# Side-chain substitutions in a minibinder against D,D-heptose 1,7-bisphosphate phosphatase

The target was D,D-heptose 1,7-bisphosphate phosphatase from Salinivirgaceae, and the sequence used may represent one domain of it.

Target sequence: MKTRAVFFDRDGVINNNANHYYVFRPADLELNPDIGECIHKINEAGYKVIVISNQGGISKGIYDSIDVETVHAEIQRQLQHYNAKIDDFFYCPHHDKIEQCLCRKPNTLLIEKAAAVHNIDLASSFLIGDSHRDIETGERAGIKSFKLEANTSALKVVSQIPDVN

The 73-residue starting minibinder: GLHLKVRIDAEPGSPKGQFLERLAAKARALVEKYNREGTISKDDASLIRNLVEDIANFPQDENVRPRPSLRED

A model of the two together, with the target as the first chain:
Amino acid sequence: MKTRAVFFDRDGVINNNANHYYVFRPADLELNPDIGECIHKINEAGYKVIVISNQGGISKGIYDSIDVETVHAEIQRQLQHYNAKIDDFFYCPHHDKIEQCLCRKPNTLLIEKAAAVHNIDLASSFLIGDSHRDIETGERAGIKSFKLEANTSALKVVSQIPDVN
Amino acid sequence: GLHLKVRIDAEPGSPKGQFLERLAAKARALVEKYNREGTISKDDASLIRNLVEDIANFPQDENVRPRPSLRED
Repeated sequence: MKTRAVFFDRDGVINNNANHYYVFRPADLELNPDIGECIHKINEAGYKVIVISNQGGISKGIYDSIDVETVHAEIQRQLQHYNAKIDDFFYCPHHDKIEQCLCRKPNTLLIEKAAAVHNIDLASSFLIGDSHRDIETGERAGIKSFKLEANTSALKVVSQIPDVN
Repeated sequence: GLHLKVRIDAEPGSPKGQFLERLAAKARALVEKYNREGTISKDDASLIRNLVEDIANFPQDENVRPRPSLRED
């Protein structure tokens, strides 16, 4: 049985990136305004919550996959305060100035992988991002997409998602 | 030439199997290009390696057991 999902970009949407271009240490992690409440509401509406991010700092040698996974664990830890949960994280470790790949947004490979792993119906799913790259990713994947201004509340965007109260 | 073997033990028509077959098809096309042309760009070599790694590292369960192999001779 297929499920619905809300796909989120990470930096600027889940976590604040105004003060750190690369957020790779748990001490630097700050959730964006209202994101815990937003994710809780999405959970209660029965959507899976999937994070898709480009983590090109790995190719640049600024941090590694262990750092990224540590930040993901810290996000989950902070979301527990809101009774909220992200169901999975997918990230591209490549930088387009360093190497070629098929997973870096606006390519849709990570969305396709998430849909395969979690049995997601993309046509009934949504994507929230802060960049034109995110919106293009959603368009290529056939997902209705909402753009928000980086580091701002997602409440108004989330209220537009069906069955989310 | 390069020799790519991909065995995907997945339930026929499953979403996981279909996704892995699409990755395998992309990797095969690049390998065929290399074998036809006799040379491979750094970009294409990186794409082949990344695709093979993505297939190999796909989360396994009792219904999905991908086994890619890439060798040069």

The target site had a helical part, where nonpolar Leu109, Ala116 and Val117 lay beside charged Glu112 and Lys113, and a loop part that included His94, Gln100, Cys101 and Leu102. The binder's first helix and its loop residue Phe58 faced the helical part, while its second helix met the loop part.

All structures and changes in binding described here were computed, not measured. Each variant was made from and compared with the template, meaning the best design up to that point.

## Lys16Ala/Leu51Asp

Predicted affinity fell sharply with Lys16Ala/Leu51Asp. In the template, binder Lys16 in the first helix rested against target Ala116 and Val117, and Leu51 in the second helix against target Leu102. The variant could not be placed reliably on the target. Alanine lacks lysine's reach, and aspartate puts a charge beside a nonpolar partner, so either substitution could have been responsible.

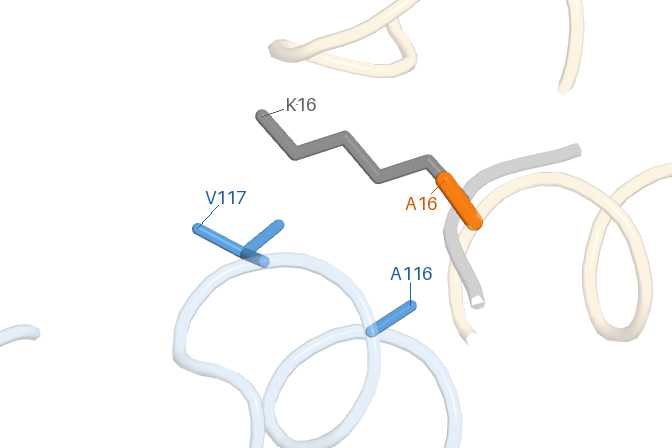
Lys16Ala is shown with the old side chain in gray, the new one in orange, and target Ala116 and Val117 in blue. The close-ups each come from a single predicted structure, whose polar contacts are dashed; a bond that most other predictions lack is treated as absent in the text.

## Asp54Glu/Pro66Val

The Asp54Glu/Pro66Val variant ranked better and became the template. Asp54, in the binder's second helix, had only grazed target Leu109. Glutamate, longer by one methylene group, packed against that leucine and formed a salt bridge with target Lys113. The added reach plausibly explained the gain, although Pro66Val, in the second strand and without lasting target contact, may also have contributed.

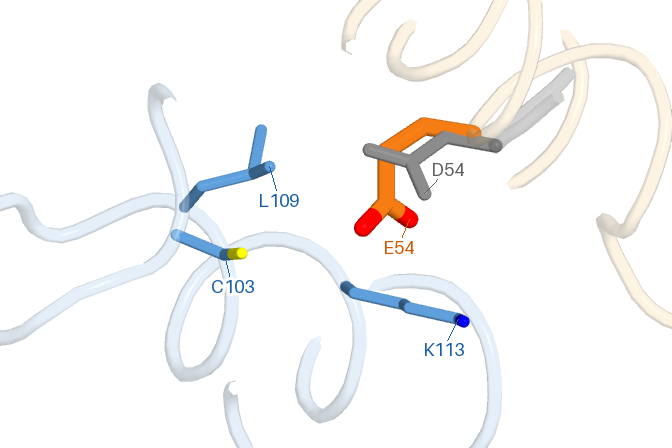
Asp54Glu is shown with target Cys103, Leu109 and Lys113.

## Phe19Asn/Lys26Ala

Phe19Asn/Lys26Ala came out far behind in the prediction. From the binder's first helix, Phe19 had lain against target Leu109, Glu112, Lys113 and Ala116, whereas Lys26 merely brushed Leu102. No dependable bound arrangement emerged for the variant. An aromatic ring can cover both nonpolar residues and the carbon stems of charged ones, so its replacement by a small amide was the likelier cause.

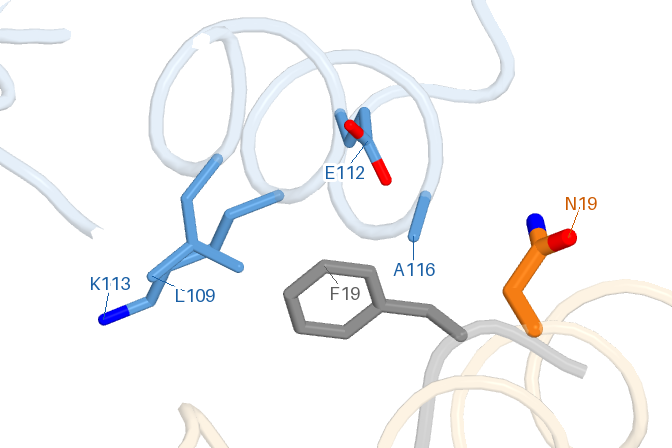
Phe19Asn is overlaid on the template's pose, with target Leu109, Glu112, Lys113 and Ala116.

## Lys16Arg/Phe58Leu

The pair Lys16Arg/Phe58Leu ranked far worse. Binder Arg16 kept the contacts with target Ala116 and Val117 and added a hydrogen bond to the Val117 backbone. In the binder's loop, Leu58 still met target Lys113 but lost the contact Phe58 had made with Val117. The new hydrogen bond apparently could not offset the reduced packing or some cost of accommodating arginine.

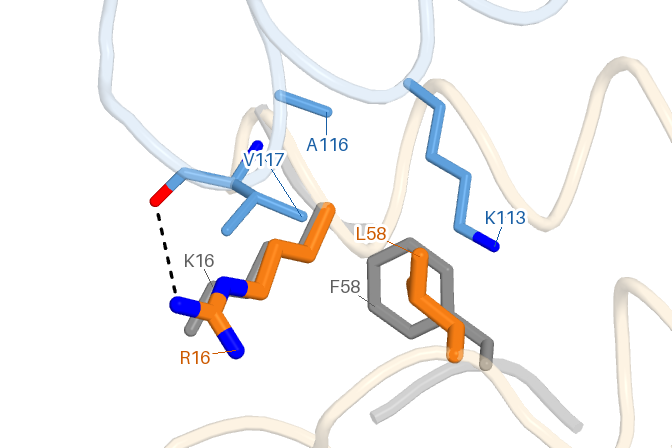
Lys16Arg and Phe58Leu appear with target Lys113, Ala116 and Val117.

## Arg22Asn/Asp43Ile/Phe58Met

Together, Arg22Asn/Asp43Ile/Phe58Met were predicted to be harmful. Replacing Arg22 in the first helix with short, neutral asparagine removed a salt bridge to target Glu112. The other positions kept their target partners, Gln100 for Ile43, and Lys113 and Val117 for Met58. The lost charge pair was the most visible explanation, though the retained contacts may also have fitted less well.

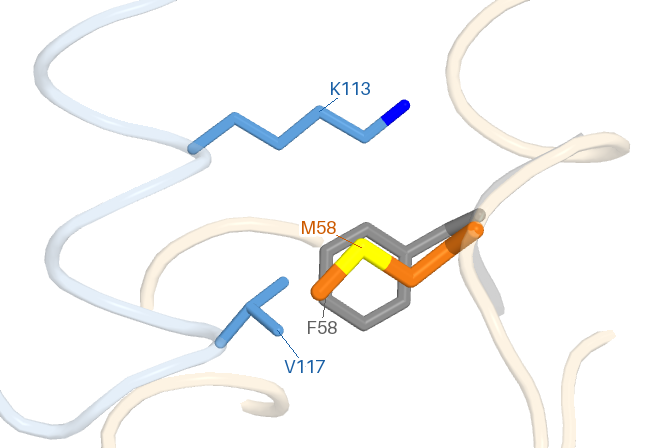
Phe58Met is shown beside target Lys113 and Val117.

## Ala27Leu/Pro68Val

Predicted affinity rose with Ala27Leu/Pro68Val, and both substitutions were carried forward. Neither binder position engaged the target consistently before or after, so contacts did not explain the gain. Leucine is well suited to a helix, and valine generally fits a strand better than proline does, so the pair may have supported the binder's own fold.

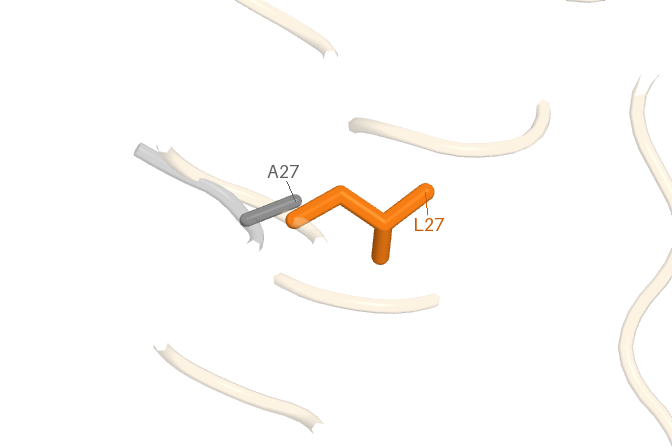
Ala27Leu is shown, with no target residue near enough to draw.

## Lys16Leu/Phe19Ser

The Lys16Leu/Phe19Ser variant ranked worse. Binder Lys16 touched target Val117 in this template, and leucine touched Ala116 instead. Ser19 hydrogen-bonded to target Glu112 but gave up the ring's broad packing.

Elsewhere, binder Leu23 gained contact with target Leu102 and Leu109, and binder Lys26 with Leu102, while binder Ser46, Asn50 and Phe58 lost interactions with Gln100, the Leu102 backbone and Val117, respectively. The interface seemed to have shifted without making up for the missing ring.

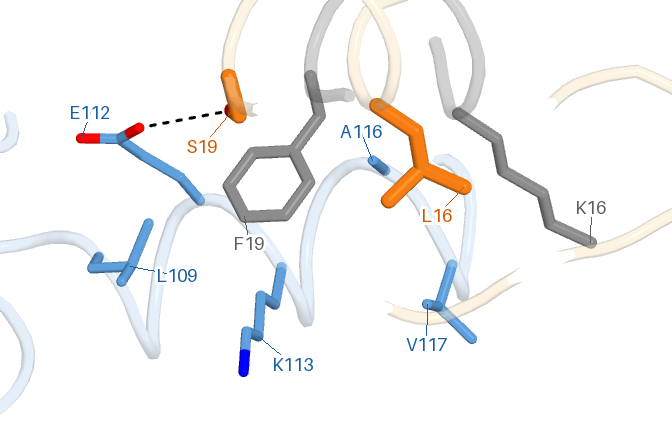
Phe19Ser and Lys16Leu appear with target Leu109, Glu112, Lys113, Ala116 and Val117.

## Glu53Asp/Ile55Leu/Glu62Pro

Glu53Asp/Ile55Leu/Glu62Pro came out ahead in the prediction and became the template. None of these binder positions, 53 and 55 in the second helix and 62 in the following loop, held a persistent target contact in either design. Nearby Pro59, however, now settled against target Lys113. Proline restricts the backbone, so Pro62 might have helped shape the loop, but its effect could not be separated from the helix substitutions.

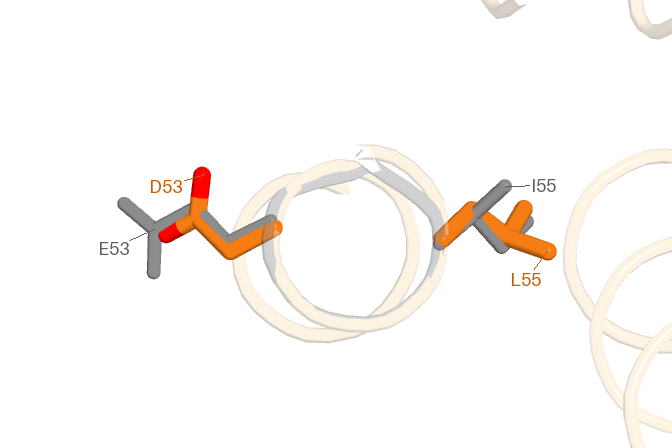
Glu53Asp and Ile55Leu are shown, with no target residue within drawing range.

## Phe19Gln/Asp43Asn

With Phe19Gln/Asp43Asn, predicted affinity dropped steeply. Binder Phe19 had covered the target's helical patch and Asp43 had leaned on target Gln100, but the variant yielded no trustworthy complex. As with asparagine and serine, a polar side chain at position 19 was probably a poor substitute for a flat hydrophobic face. Removing the charge at position 43 may have added to the loss.

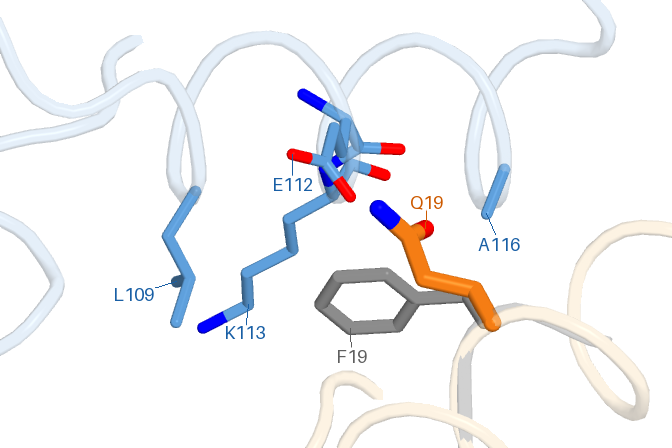
Phe19Gln is superimposed on the template's pose, with target Leu109, Glu112, Lys113 and Ala116.

## Tyr34Lys/Val64Leu/Val66Ile

The combination Tyr34Lys/Val64Leu/Val66Ile ranked worse. These positions, in the binder's first helix, a loop and the second strand, had no stable target contact before or after. Elsewhere, binder Lys26 gained packing with target Leu102, and Ser46 a hydrogen bond to the Gln100 backbone. Binder Asn50 traded its hydrogen bond to the Leu102 backbone for one to His94, and Pro59 left target Lys113. These indirect losses may have outweighed the gains.

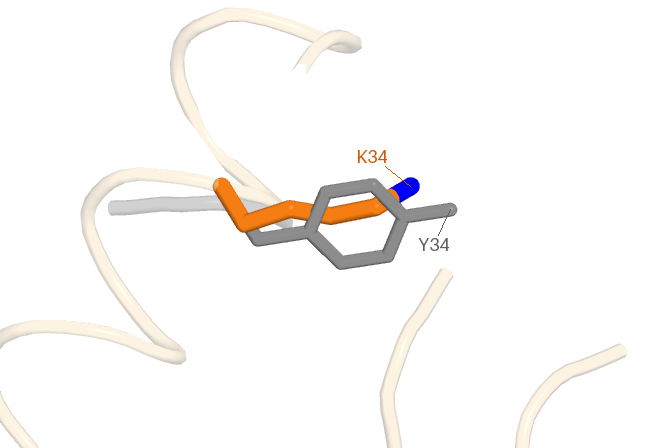
Tyr34Lys is shown, with no target residue close enough to include.

## Asp9Glu/Val64Leu/Val66Ile

Predicted affinity fell with Asp9Glu/Val64Leu/Val66Ile. Binder position 9, in the first strand, made no sustained target contact with either side chain, nor did positions 64 and 66. Binder Pro59 again lost its contact with target Lys113. Both variants containing Val64Leu shared this loss, suggesting a disturbed loop without establishing the cause.

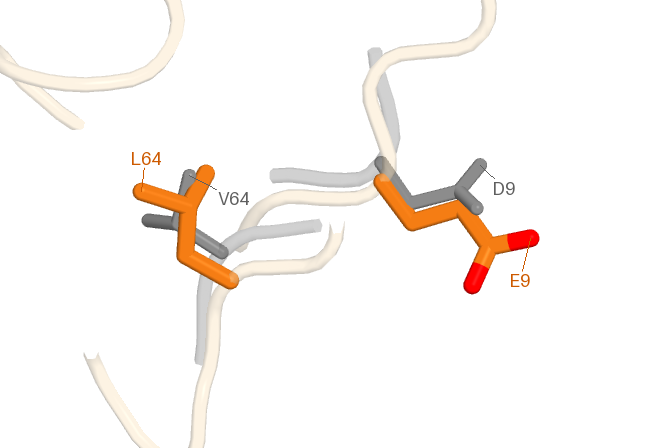
Asp9Glu and Val64Leu are shown, with no target residue near enough to appear.

## Asn50Asp/Gln60Arg

Asn50Asp/Gln60Arg was predicted to be very harmful. Asn50, in the binder's second helix, had touched target Cys101 and hydrogen-bonded to the Leu102 backbone. Asp50 only rested against Leu102, and binder Ser46 lost contact with target Gln100. Neither residue at loop position 60 engaged the target steadily. Aspartate resembles asparagine in shape but is charged and lacks its hydrogen-bond donor, which probably suited this stretch of target backbone poorly.

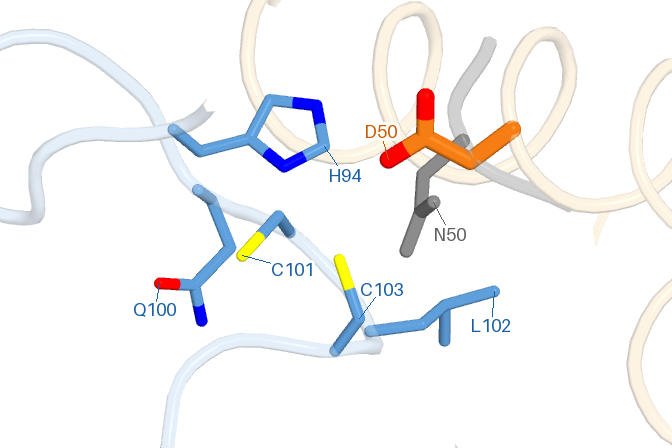
Asn50Asp is shown with target His94, Gln100, Cys101, Leu102 and Cys103.

## Asp9Glu/Tyr34Lys/Val66Ile

The Asp9Glu/Tyr34Lys/Val66Ile variant came out behind in the prediction. Old and new side chains alike lacked regular target contacts. Binder Ser46 and Asn50 gained hydrogen bonds to the target Gln100 backbone, and Asn50 met His94 but lost its bond to the Leu102 backbone. That exchange may have been unfavorable, although the contacts did not reveal how the substitutions produced it.

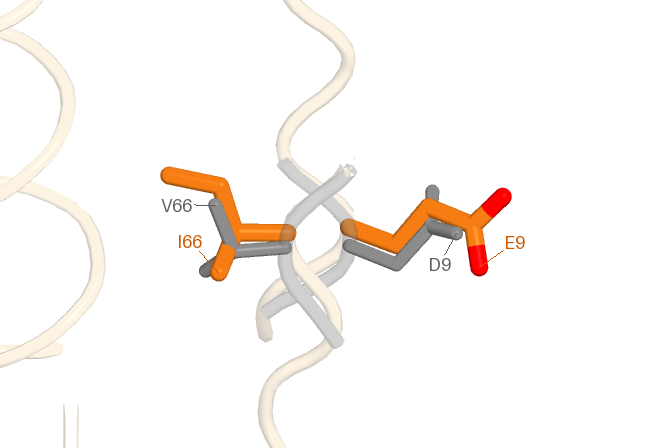
Asp9Glu and Val66Ile are shown, with the target too distant to draw.

## Lys42Glu/Glu54Asn

Lys42Glu/Glu54Asn, both in the second helix, ranked far worse. Binder Lys42 had only skimmed target Ile98, and Glu42 found no lasting partner. Asn54 kept just glancing contact with target Leu109 and Lys113, losing glutamate's packing and salt bridge. Taken with the earlier aspartate, this suggested that position 54 benefited from length as well as negative charge, though the charge reversal at position 42 could also have mattered.

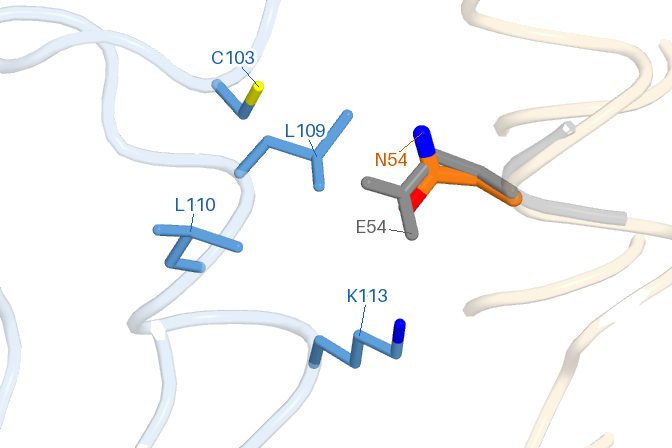
Glu54Asn appears with target Cys103, Leu109, Leu110 and Lys113.

## Lys16Gly/Phe19Tyr/Phe58Met

Lys16Gly/Phe19Tyr/Phe58Met brought a large fall in predicted affinity. The original binder residues had all packed against the helical part of the site, and the variant's position on the target was left uncertain. Glycine removes a side chain and tends to loosen helices, tyrosine adds a hydroxyl that may be costly to bury, and methionine replaces a rigid ring with a flexible chain. Any of these could have contributed.

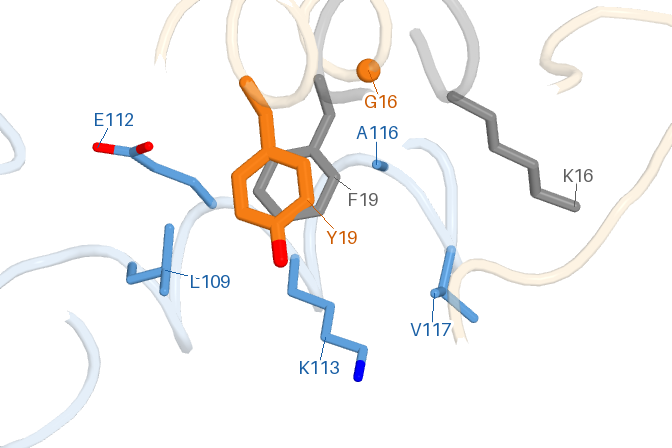
Phe19Tyr and Lys16Gly are shown with target Leu109, Glu112, Lys113, Ala116 and Val117.

## Val66Ile/Arg71Ile

Val66Ile/Arg71Ile was predicted to be harmless, ranking about level with the template, which was retained. Both positions lay in the binder's second strand, without consistent target contact in either design. This suggested that the earlier losses involving Val66Ile owed more to the accompanying substitutions.

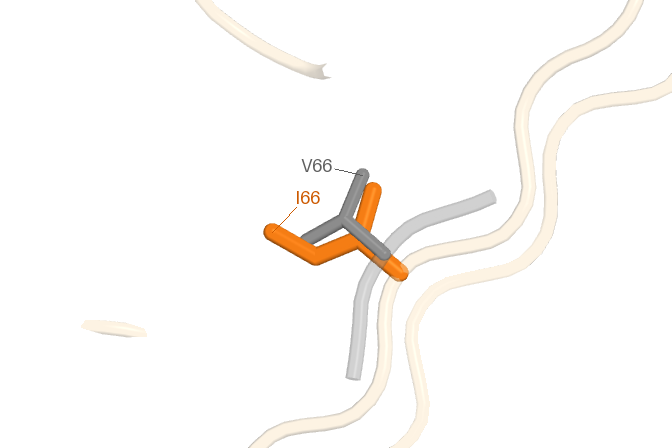
Val66Ile is shown, with no target residue in drawing range.

## Ala27Leu/Glu53Asp/Asp54Glu/Ile55Leu/Glu62Pro/Pro66Val/Pro68Val

The best design overall combined Asp54Glu/Pro66Val, Ala27Leu/Pro68Val and Glu53Asp/Ile55Leu/Glu62Pro. It ranked far better than the starting design, and its interface was predicted with confidence.

Final sequence: GLHLKVRIDAEPGSPKGQFLERLAAKLRALVEKYNREGTISKDDASLIRNLVDELANFPQDPNVRVRVSLRED

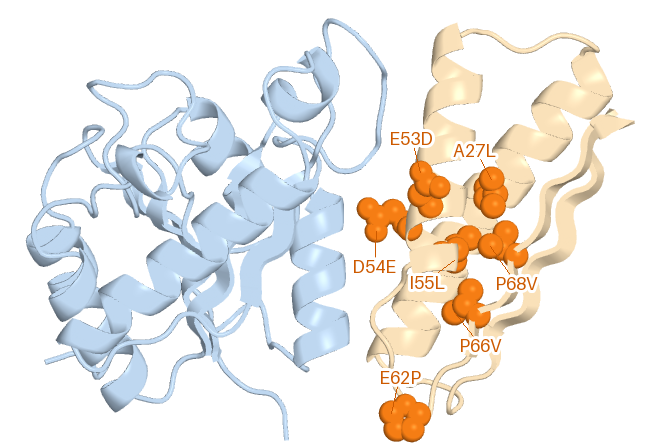
The whole final complex is shown with the target in pale blue, the binder in pale orange, and side chains that differ from the start as orange spheres.

## What the target wants from a binder

Against the helical part of the site, the predictions favored hydrophobic packing flanked by complementary charges. Binder Phe19 covered the patch around target Leu109 and Ala116, positive Arg22 paired with target Glu112, and the long, acidic Glu54 reached target Leu109 and Lys113. The carbon chain of binder Lys16 and the rings of Phe58 and Pro59 extended the packing across target Lys113, Ala116 and Val117.

Against the target loop, the predictions favored a neutral amide at binder position 50, hydrogen-bonded to the Leu102 backbone. Binder Leu47 and Leu51 supplied nonpolar contact with Leu102, while Asp43 and Ser46 lay against Gln100.

The changes to avoid, all judged in combination with others, were polar residues at binder position 19, aspartate at 50 or 51, short neutral side chains at 22 or 54, and replacement of Lys16 or Phe58. Away from the interface, the predictions favored the sets that introduced Leu27, Pro62 and the strand valines, and disfavored those containing Asp9Glu, Tyr34Lys or Val64Leu.